Substitutions in a minibinder against an AsnC family transcriptional regulator

Target, an AsnC family transcriptional regulator: MSQKIADPIDRRILRELSADARITNNELAERVGLSASACLRRLRRLEELGVIKGYSAIIDPAFEGWTMTALASVRLSRQHDDEIRMFEAAVLDWAEVLECHLVTGSRDYMLKIMCGGLDDYERFIKEKIAKLKCVDTIETSFVMNTIKARRI

Starting binder: MEEEPPRMTIRWKREGDKIVPLKAKFNEEMRKILRREAKRKFGVEVNVEEAPMVKTKKGYAALLLDMGDKAYVLMASRKKGKFVIERFPASEIQ

The two are predicted to dock like this:
């Protein structure tokens, strides 16, 4: 997806939606200075172009029993293509893992993992990560407070 | 010069078929918090940069101070998702 320079009205639409995605089209149009029909056309174009990637609810993790967030740096013992593919495929199936990034530096991956505490985290490691023989070491930091979590 | 937020990092290492927790590391801001909380709650002095991970009857914890008959550990509170300092008889620590 190549970058496109959005005009000022498109930027205002994106700003309003980022703050409140449940805003009605009529209210959005009023705030950005458009007719309802013109606003809707711009919104649909932004969605079609992939500038708006989607909409989702932000759900309290406590509903899954997840009261803690762990940031784990994982090192693989070997970095053959088969082992990399195996690790990444397994991670895609794990609901506890919200993010997995291949990173530069001395570690291979950074994972954002939800858990219900250290015992629950240890169980996740034992029952899932440890089953992957390619995983050698993990360094885990637990999130004490999230100061900022901007989506864009 | 700005203060860093308090941080704790646990290192896990593969040992055969298992991956086990080895030690916790604390930055300076975390060490200040641990020192204050240990003194407030139990009247003891702790000052650890790294702590071995130990097994208690309540789960894994970072061993902050071992006084022979009693041990003081940092462990997760299941109800609140935060870490607290607890005291155990040393015989119950592995």
């Amino acid at each position: 997806m190549s970058q496109k320079i959005a005009d000022p009205i498109d930027r205002r639409i994106l700003r309003e939606l980022s703050a409140d995605a449940r805003i009605t089209n009529n209210e959005l149009a009023e705030r950005v200075g458009l007719s309802a029909s013109a606003c809707l056309r711009r919104l649909r174009r932004l969605e079609e172009l992939g500038v708006i990637k989607g909409y989702s609810a932000i759900i309290d993790p406590a509903f899954e029993g997840w009261t803690m967030t762990a940031l784990a740096s994982v090192r693989l013992s070997r970095q053959h293509d088969d082992e990399i593919r195996m690790f990444e495929a397994a991670v895609l199936d794990w609901a506890e893992v919200l993010e997995c990034h291949l990173v530069t530096g001395s570690r291979d991956y950074m994972l954002k993992i939800m858990c219900g505490g250290l015992d629950d985290y240890e169980r996740f490691i034992k029952e899932k990560i440890a089953k992957l023989k390619c995983v050698d070491t993990i360094e885990t930091s637990f999130v004490m407070n999230t100061i900022k979590a901007r989506r864009i | 010069m700005e203060e860093e937020p308090p941080r704790m990092t646990i290192r896990w290492k593969r040992e055969g078929d298992k991956i086990v927790p080895l030690k916790a590391k604390f930055n300076e801001e975390m060490r200040k918090i641990l020192r204050r909380e240990a003194k407030r709650k139990f009247g003891v002095e702790v000052n650890v940069e790294e702590a071995p991970m130990v097994k208690t009857k309540k789960g894994y914890a970072a061993l902050l101070l071992d006084m022979g008959d009693k041990a003081y550990v940092l462990m997760a509170s299941r109800k609140k998702g935060k870490f607290v300092i607890e005291r155990f008889p040393a015989s119950e620590i592995q």

All structures and binding changes described here were predicted by computation, and none was checked by measurement.

1. Arg14→Ile, in the binder's first strand, lowered computed binding. Arginine had hydrogen-bonded to the target backbone at Ala130, Leu132 and Val135, lain against Lys133 and Asp136, and paired its own backbone with Asp136. The variant could not be placed reliably, so blaming the loss of that network is an inference. The starting design remained the reference.

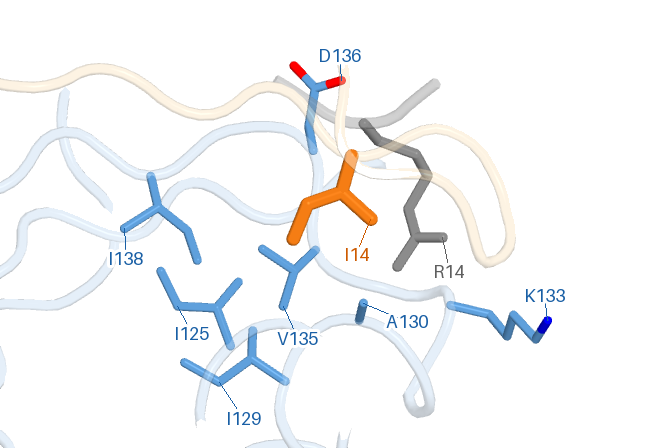
Binder Arg14→Ile near target Ala130, Val135 and Asp136, with the old side chain gray, the new one orange and target residues blue. Here and below, any dashes link polar atoms that lie close in one sampled model; a bond that most other predictions lack is treated as absent in the text.

2. Asp17→Glu with Gly81→Tyr left computed binding about level. In a binder loop, either acid only grazed target Ala130, with glutamate also brushing Lys133. On strand 6, tyrosine leaned on target Thr67, which glycine had hardly reached. The added contact brought no net benefit, and neither substitution was kept.

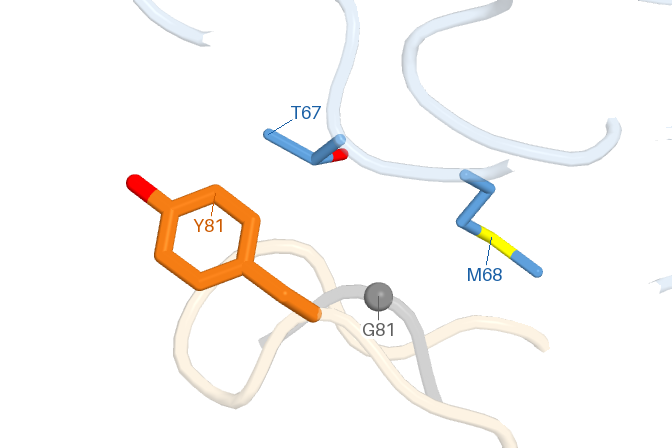
Binder Gly81→Tyr beside target Thr67 and Met68.

3. With Ala76→Trp on strand 5, computed binding went up. Alanine had reached only target Met68, whereas the broad indole also covered Thr67 and Gly117 and gained a hydrogen bond to Thr67. Binder Arg78 formed a salt bridge with target Asp120, though some first-strand contacts shifted or disappeared. Fuller coverage of this patch probably explains the gain, and the variant became the reference.

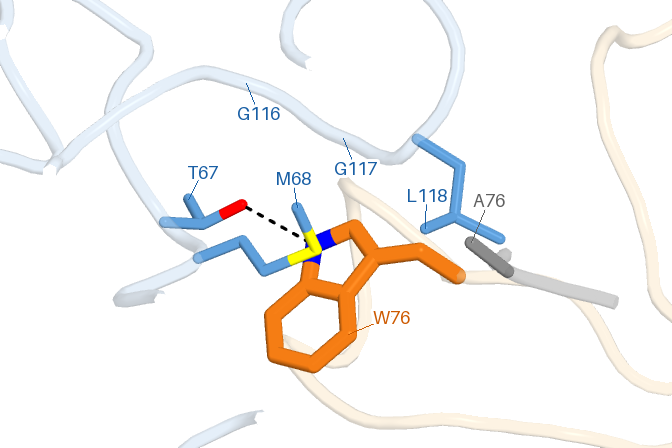
Binder Ala76→Trp among target Thr67, Met68, Gly117 and Leu118.

4. Arg7→Ser and Arg11→Thr together raised computed binding and were carried forward. Both arginines had only skimmed the target. Binder Ser7, in a loop, made no lasting contact, but Thr11 on strand 1 sat against target Glu139 and hydrogen-bonded to it. Threonine suits strands, and it removed a positive charge that had lain near target Arg107 in the starting design. Either effect could have helped, but neither substitution was tested alone.

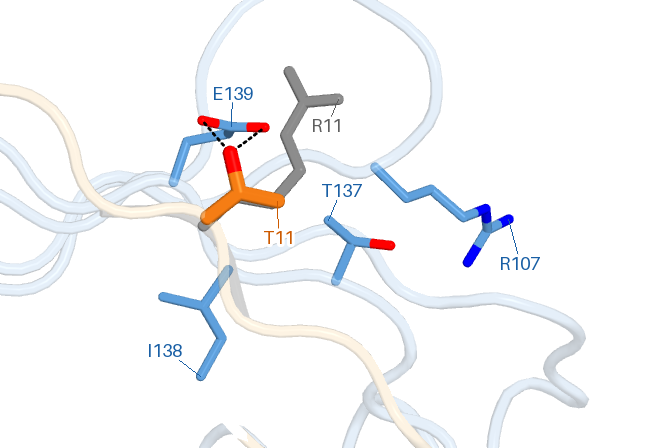
Binder Arg11→Thr with target Arg107, Ile138 and Glu139.

5. Trp12→Tyr plus Glu29→Lys made little difference to computed binding, so the reference stood. On strand 1, tyrosine preserved the packing against target Tyr121, Glu122, Ile125 and Ile138, and exchanged a hydrogen bond to Thr140 for one to Glu122. Binder position 29, in helix 1, had no stable target contact with either side chain. The pairing leaves each substitution's own effect unclear.

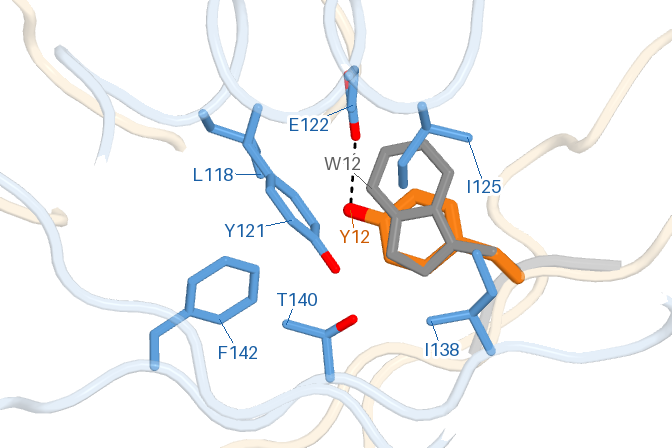
Binder Trp12→Tyr among target Tyr121, Glu122, Ile125 and Thr140.

6. After Lys13→Glu and Arg14→Phe, computed binding went down sharply, and both were discarded. Binder Lys13 had made a salt bridge with target Asp136 and a hydrogen bond to Thr137; glutamate lost both and reversed the charge. Phenylalanine rested on target Ala130 and Val135, but its ring cannot donate hydrogen bonds to their backbone. Both first-strand losses plausibly mattered, in unknown proportions.

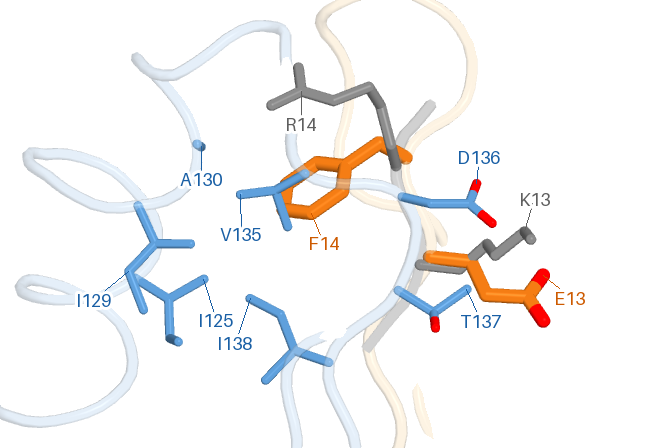
Binder Lys13→Glu and Arg14→Phe near target Ala130, Val135, Asp136 and Thr137.

7. Trp76→Leu sent computed binding down. Tryptophan had been lying across target Met68 and Gly117, while leucine touched Gly117 and Leu118 and gave up Met68. Being hydrophobic was apparently not enough here without the reach of the large, flat ring. The reference kept its tryptophan.

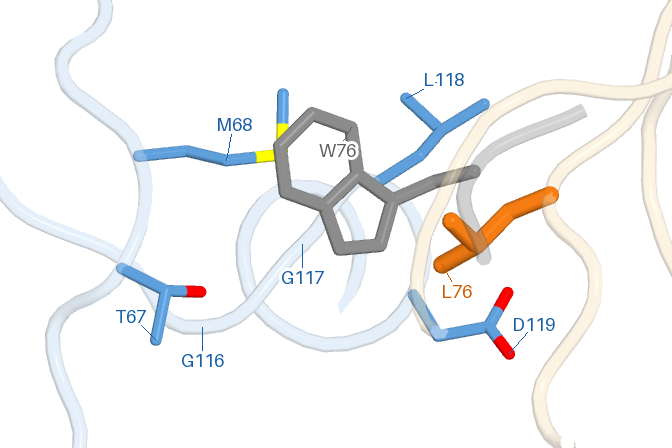
Binder Trp76→Leu beside target Met68, Gly117 and Leu118.

8. Pro6→Ser, in the binder's N-terminal loop, left computed binding essentially unchanged and was not adopted. Proline's packing against target Met144 dwindled to a light touch, and binder Thr11 lost its contacts with target Glu139. Neither interaction seems to have contributed much.

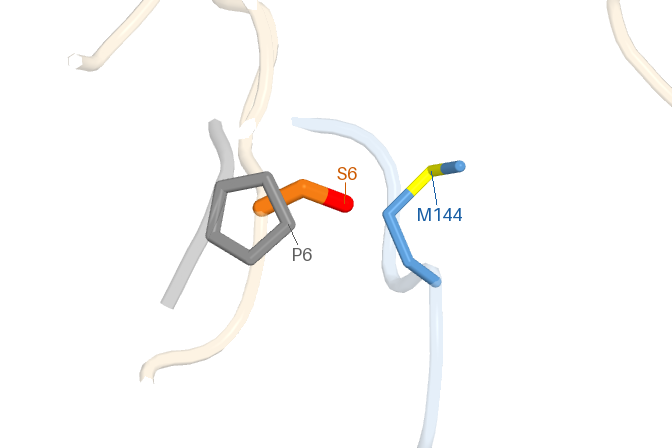
Binder Pro6→Ser next to target Met144.

9. With Arg78→Ser, computed binding held steady. This binder loop residue gave up its salt bridge with target Asp120 for a glancing contact with Gly116. Surface salt bridges often yield little because water solvates the separated charges well, which may apply here. Arginine stayed in the reference.

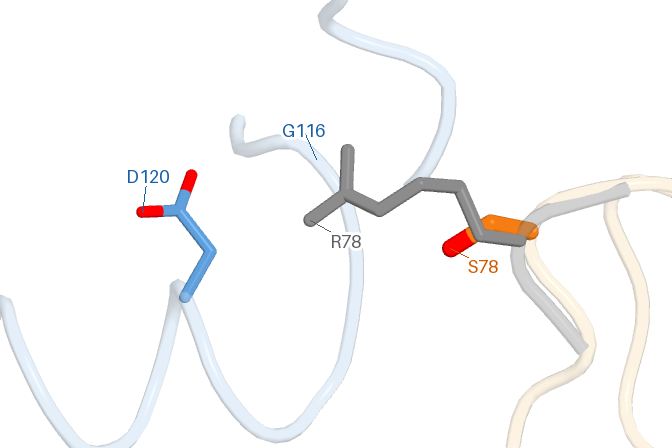
Binder Arg78→Ser with target Gly116 and Asp120.

10. Arg14→Tyr drove computed binding far down and was dropped. Tyrosine kept a hydrogen bond to the target backbone at Ala130 but lost those to Leu132 and Val135, along with the backbone pairing with Asp136. Taken with the isoleucine and phenylalanine variants, this suggests that the site needs arginine's long reach and fan of hydrogen-bond donors, which a lone hydroxyl cannot replace.

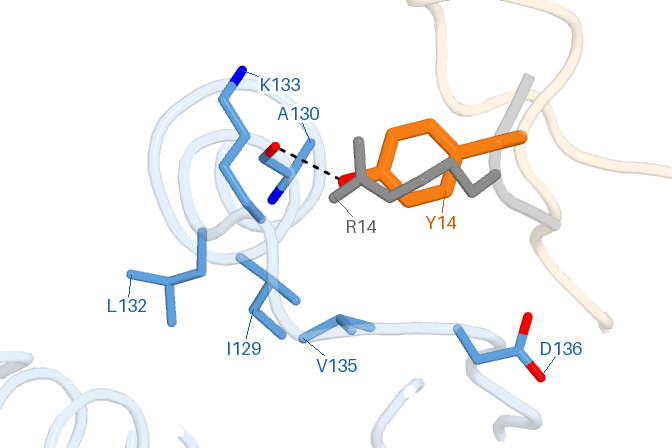
Binder Arg14→Tyr among target Ala130, Leu132, Val135 and Asp136.

11. Met8→Ile produced no real change in computed binding. In the loop leading into the binder's first strand, methionine had rested against target Phe142, and isoleucine instead made a backbone hydrogen bond with it. The trade appears to have been even, and the reference was retained.

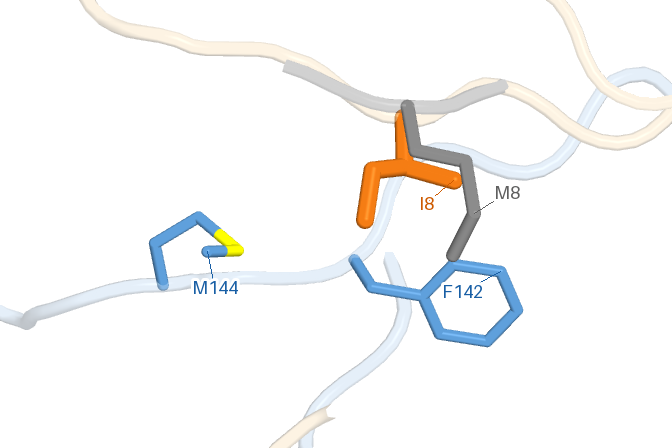
Binder Met8→Ile near target Phe142 and Met144.

12. When Met8→Pro was combined with Met30→Gln, computed binding went up, giving a new reference. Proline only brushed target Thr140 and Phe142, and binder position 30 in helix 1 had no persistent contact before or after, so direct contacts do not explain the gain. Elsewhere, binder Trp12 reached target Leu118, while binder Lys25 and Arg78 formed salt bridges with target Glu139 and Asp119, respectively. The binder may have settled differently, but neither substitution can be credited separately.

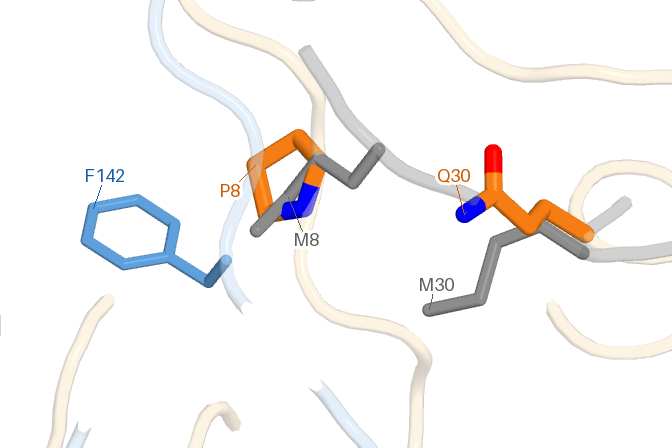
Binder Met8→Pro and Met30→Gln, shown with target Phe142.

13. Ile19→Val with Phe83→Trp brought computed binding down, and the pair was set aside. On strand 2, isoleucine had spanned a hydrophobic patch of target Ile125, Ile129, Ala130, Val135 and Ile138; the shorter valine held only Ile125 and Ala130. On strand 6, either aromatic residue met target Leu118. Binder Trp12 also lost its hydrogen bond to target Thr140. An underfilled patch is a likely cause, although the bulkier ring could have contributed.

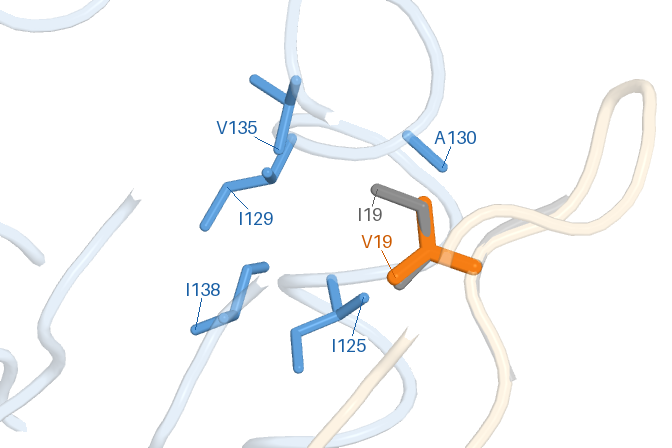
Binder Ile19→Val facing target Ile125, Ile129, Ala130, Val135 and Ile138.

14. With Trp76→Lys, computed binding fell. Lysine made a salt bridge with target Asp119 and still touched Leu118, but it left Met68 and Gly117. Binder Ile10 and Trp12 lost some packing too. As with leucine, the indole's coverage seems to have been missed, and a charge pair did not compensate. The reference was unchanged.

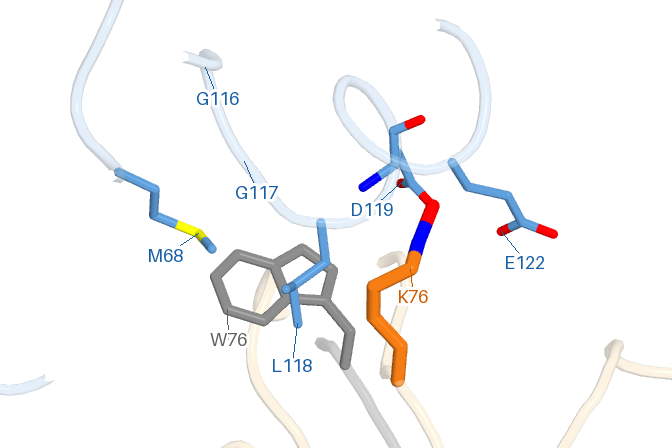
Binder Trp76→Lys beside target Met68, Gly117, Leu118 and Asp119.

15. Trp12→Tyr, this time alone, moved computed binding up and entered the reference. Tyrosine kept the packing against target Tyr121, Glu122, Ile125 and Ile138 and the backbone pairing with Ile138. It let go of target Leu118 and Thr140 and hydrogen-bonded to Glu122, whose carboxylate is a good partner for a phenol. That bond also appeared in variant 5 without a gain, so its value may depend on context: that binder carried Glu29→Lys and lacked Pro8 and Gln30.

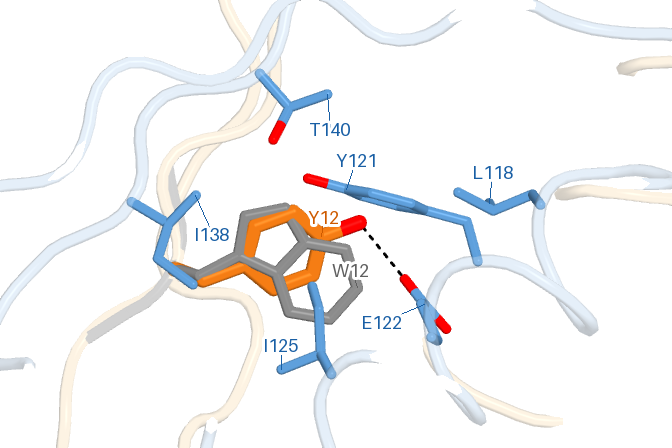
Binder Trp12→Tyr with target Leu118, Tyr121, Glu122, Ile125 and Ile138.

16. Pro21→Thr and Lys25→Pro, both on strand 2, took computed binding steeply down and were rejected. Binder position 21 only grazed target Glu122 either way, while position 25 lost its salt bridge with target Glu139. Proline also lacks a backbone NH and can distort a strand, which might explain why binder Thr9, Tyr12 and Lys13 each lost a contact. The two substitutions were not tested separately.

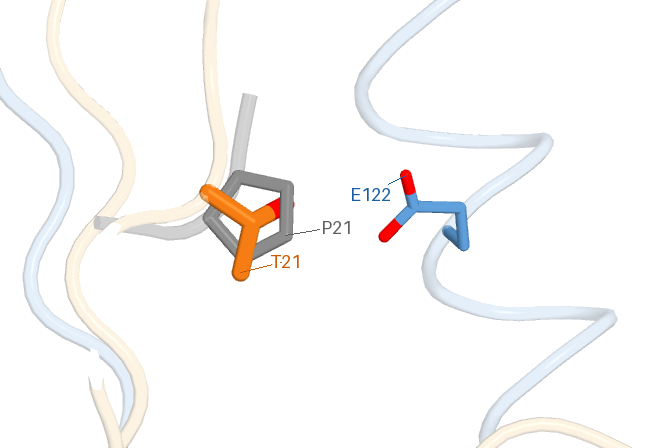
Binder Pro21→Thr near target Glu122.

The best design overall was variant 15, carrying Arg7→Ser, Met8→Pro, Arg11→Thr, Trp12→Tyr, Met30→Gln and Ala76→Trp. Its computed binding was far above that of the start, and its interface was predicted with confidence.

Final binder: MEEEPPSPTITYKREGDKIVPLKAKFNEEQRKILRREAKRKFGVEVNVEEAPMVKTKKGYAALLLDMGDKAYVLMWSRKKGKFVIERFPASEIQ

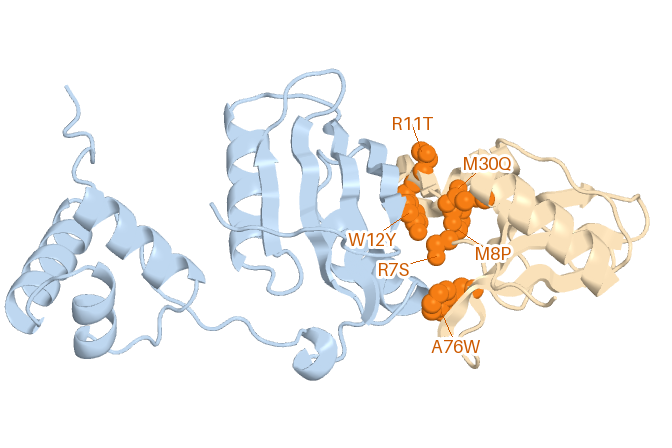
The final complex, with the target pale blue, the binder pale orange and side chains that differ from the start as orange spheres.

Against this target, the predictions favor a binder strand whose positions 10, 12 and 14 pair with the backbone of target Thr140, Ile138 and Asp136. Along that strand they favor arginine at 14 to hydrogen-bond to the target backbone at Ala130, Leu132 and Val135, and an aromatic residue at 12 against the target helix, with tyrosine preferred in the final background. Tryptophan is favored at binder position 76, covering target Met68, Gly117 and Leu118.

With less certainty, because the evidence came from paired substitutions, they favor binder Ile19 on the hydrophobic patch and lysines at 13 and 25 opposite target Asp136 and Glu139. The same caution applies to binder Ser7 with Thr11, and Pro8 with Gln30. Binder loop positions 6 and 78 tolerated serine.

The predictions argue against hydrophobic or aromatic replacements for binder Arg14 and against smaller residues at 76, even one that gains a salt bridge. More tentatively, they disfavor an acid at 13, a shorter side chain at 19 and proline at 25.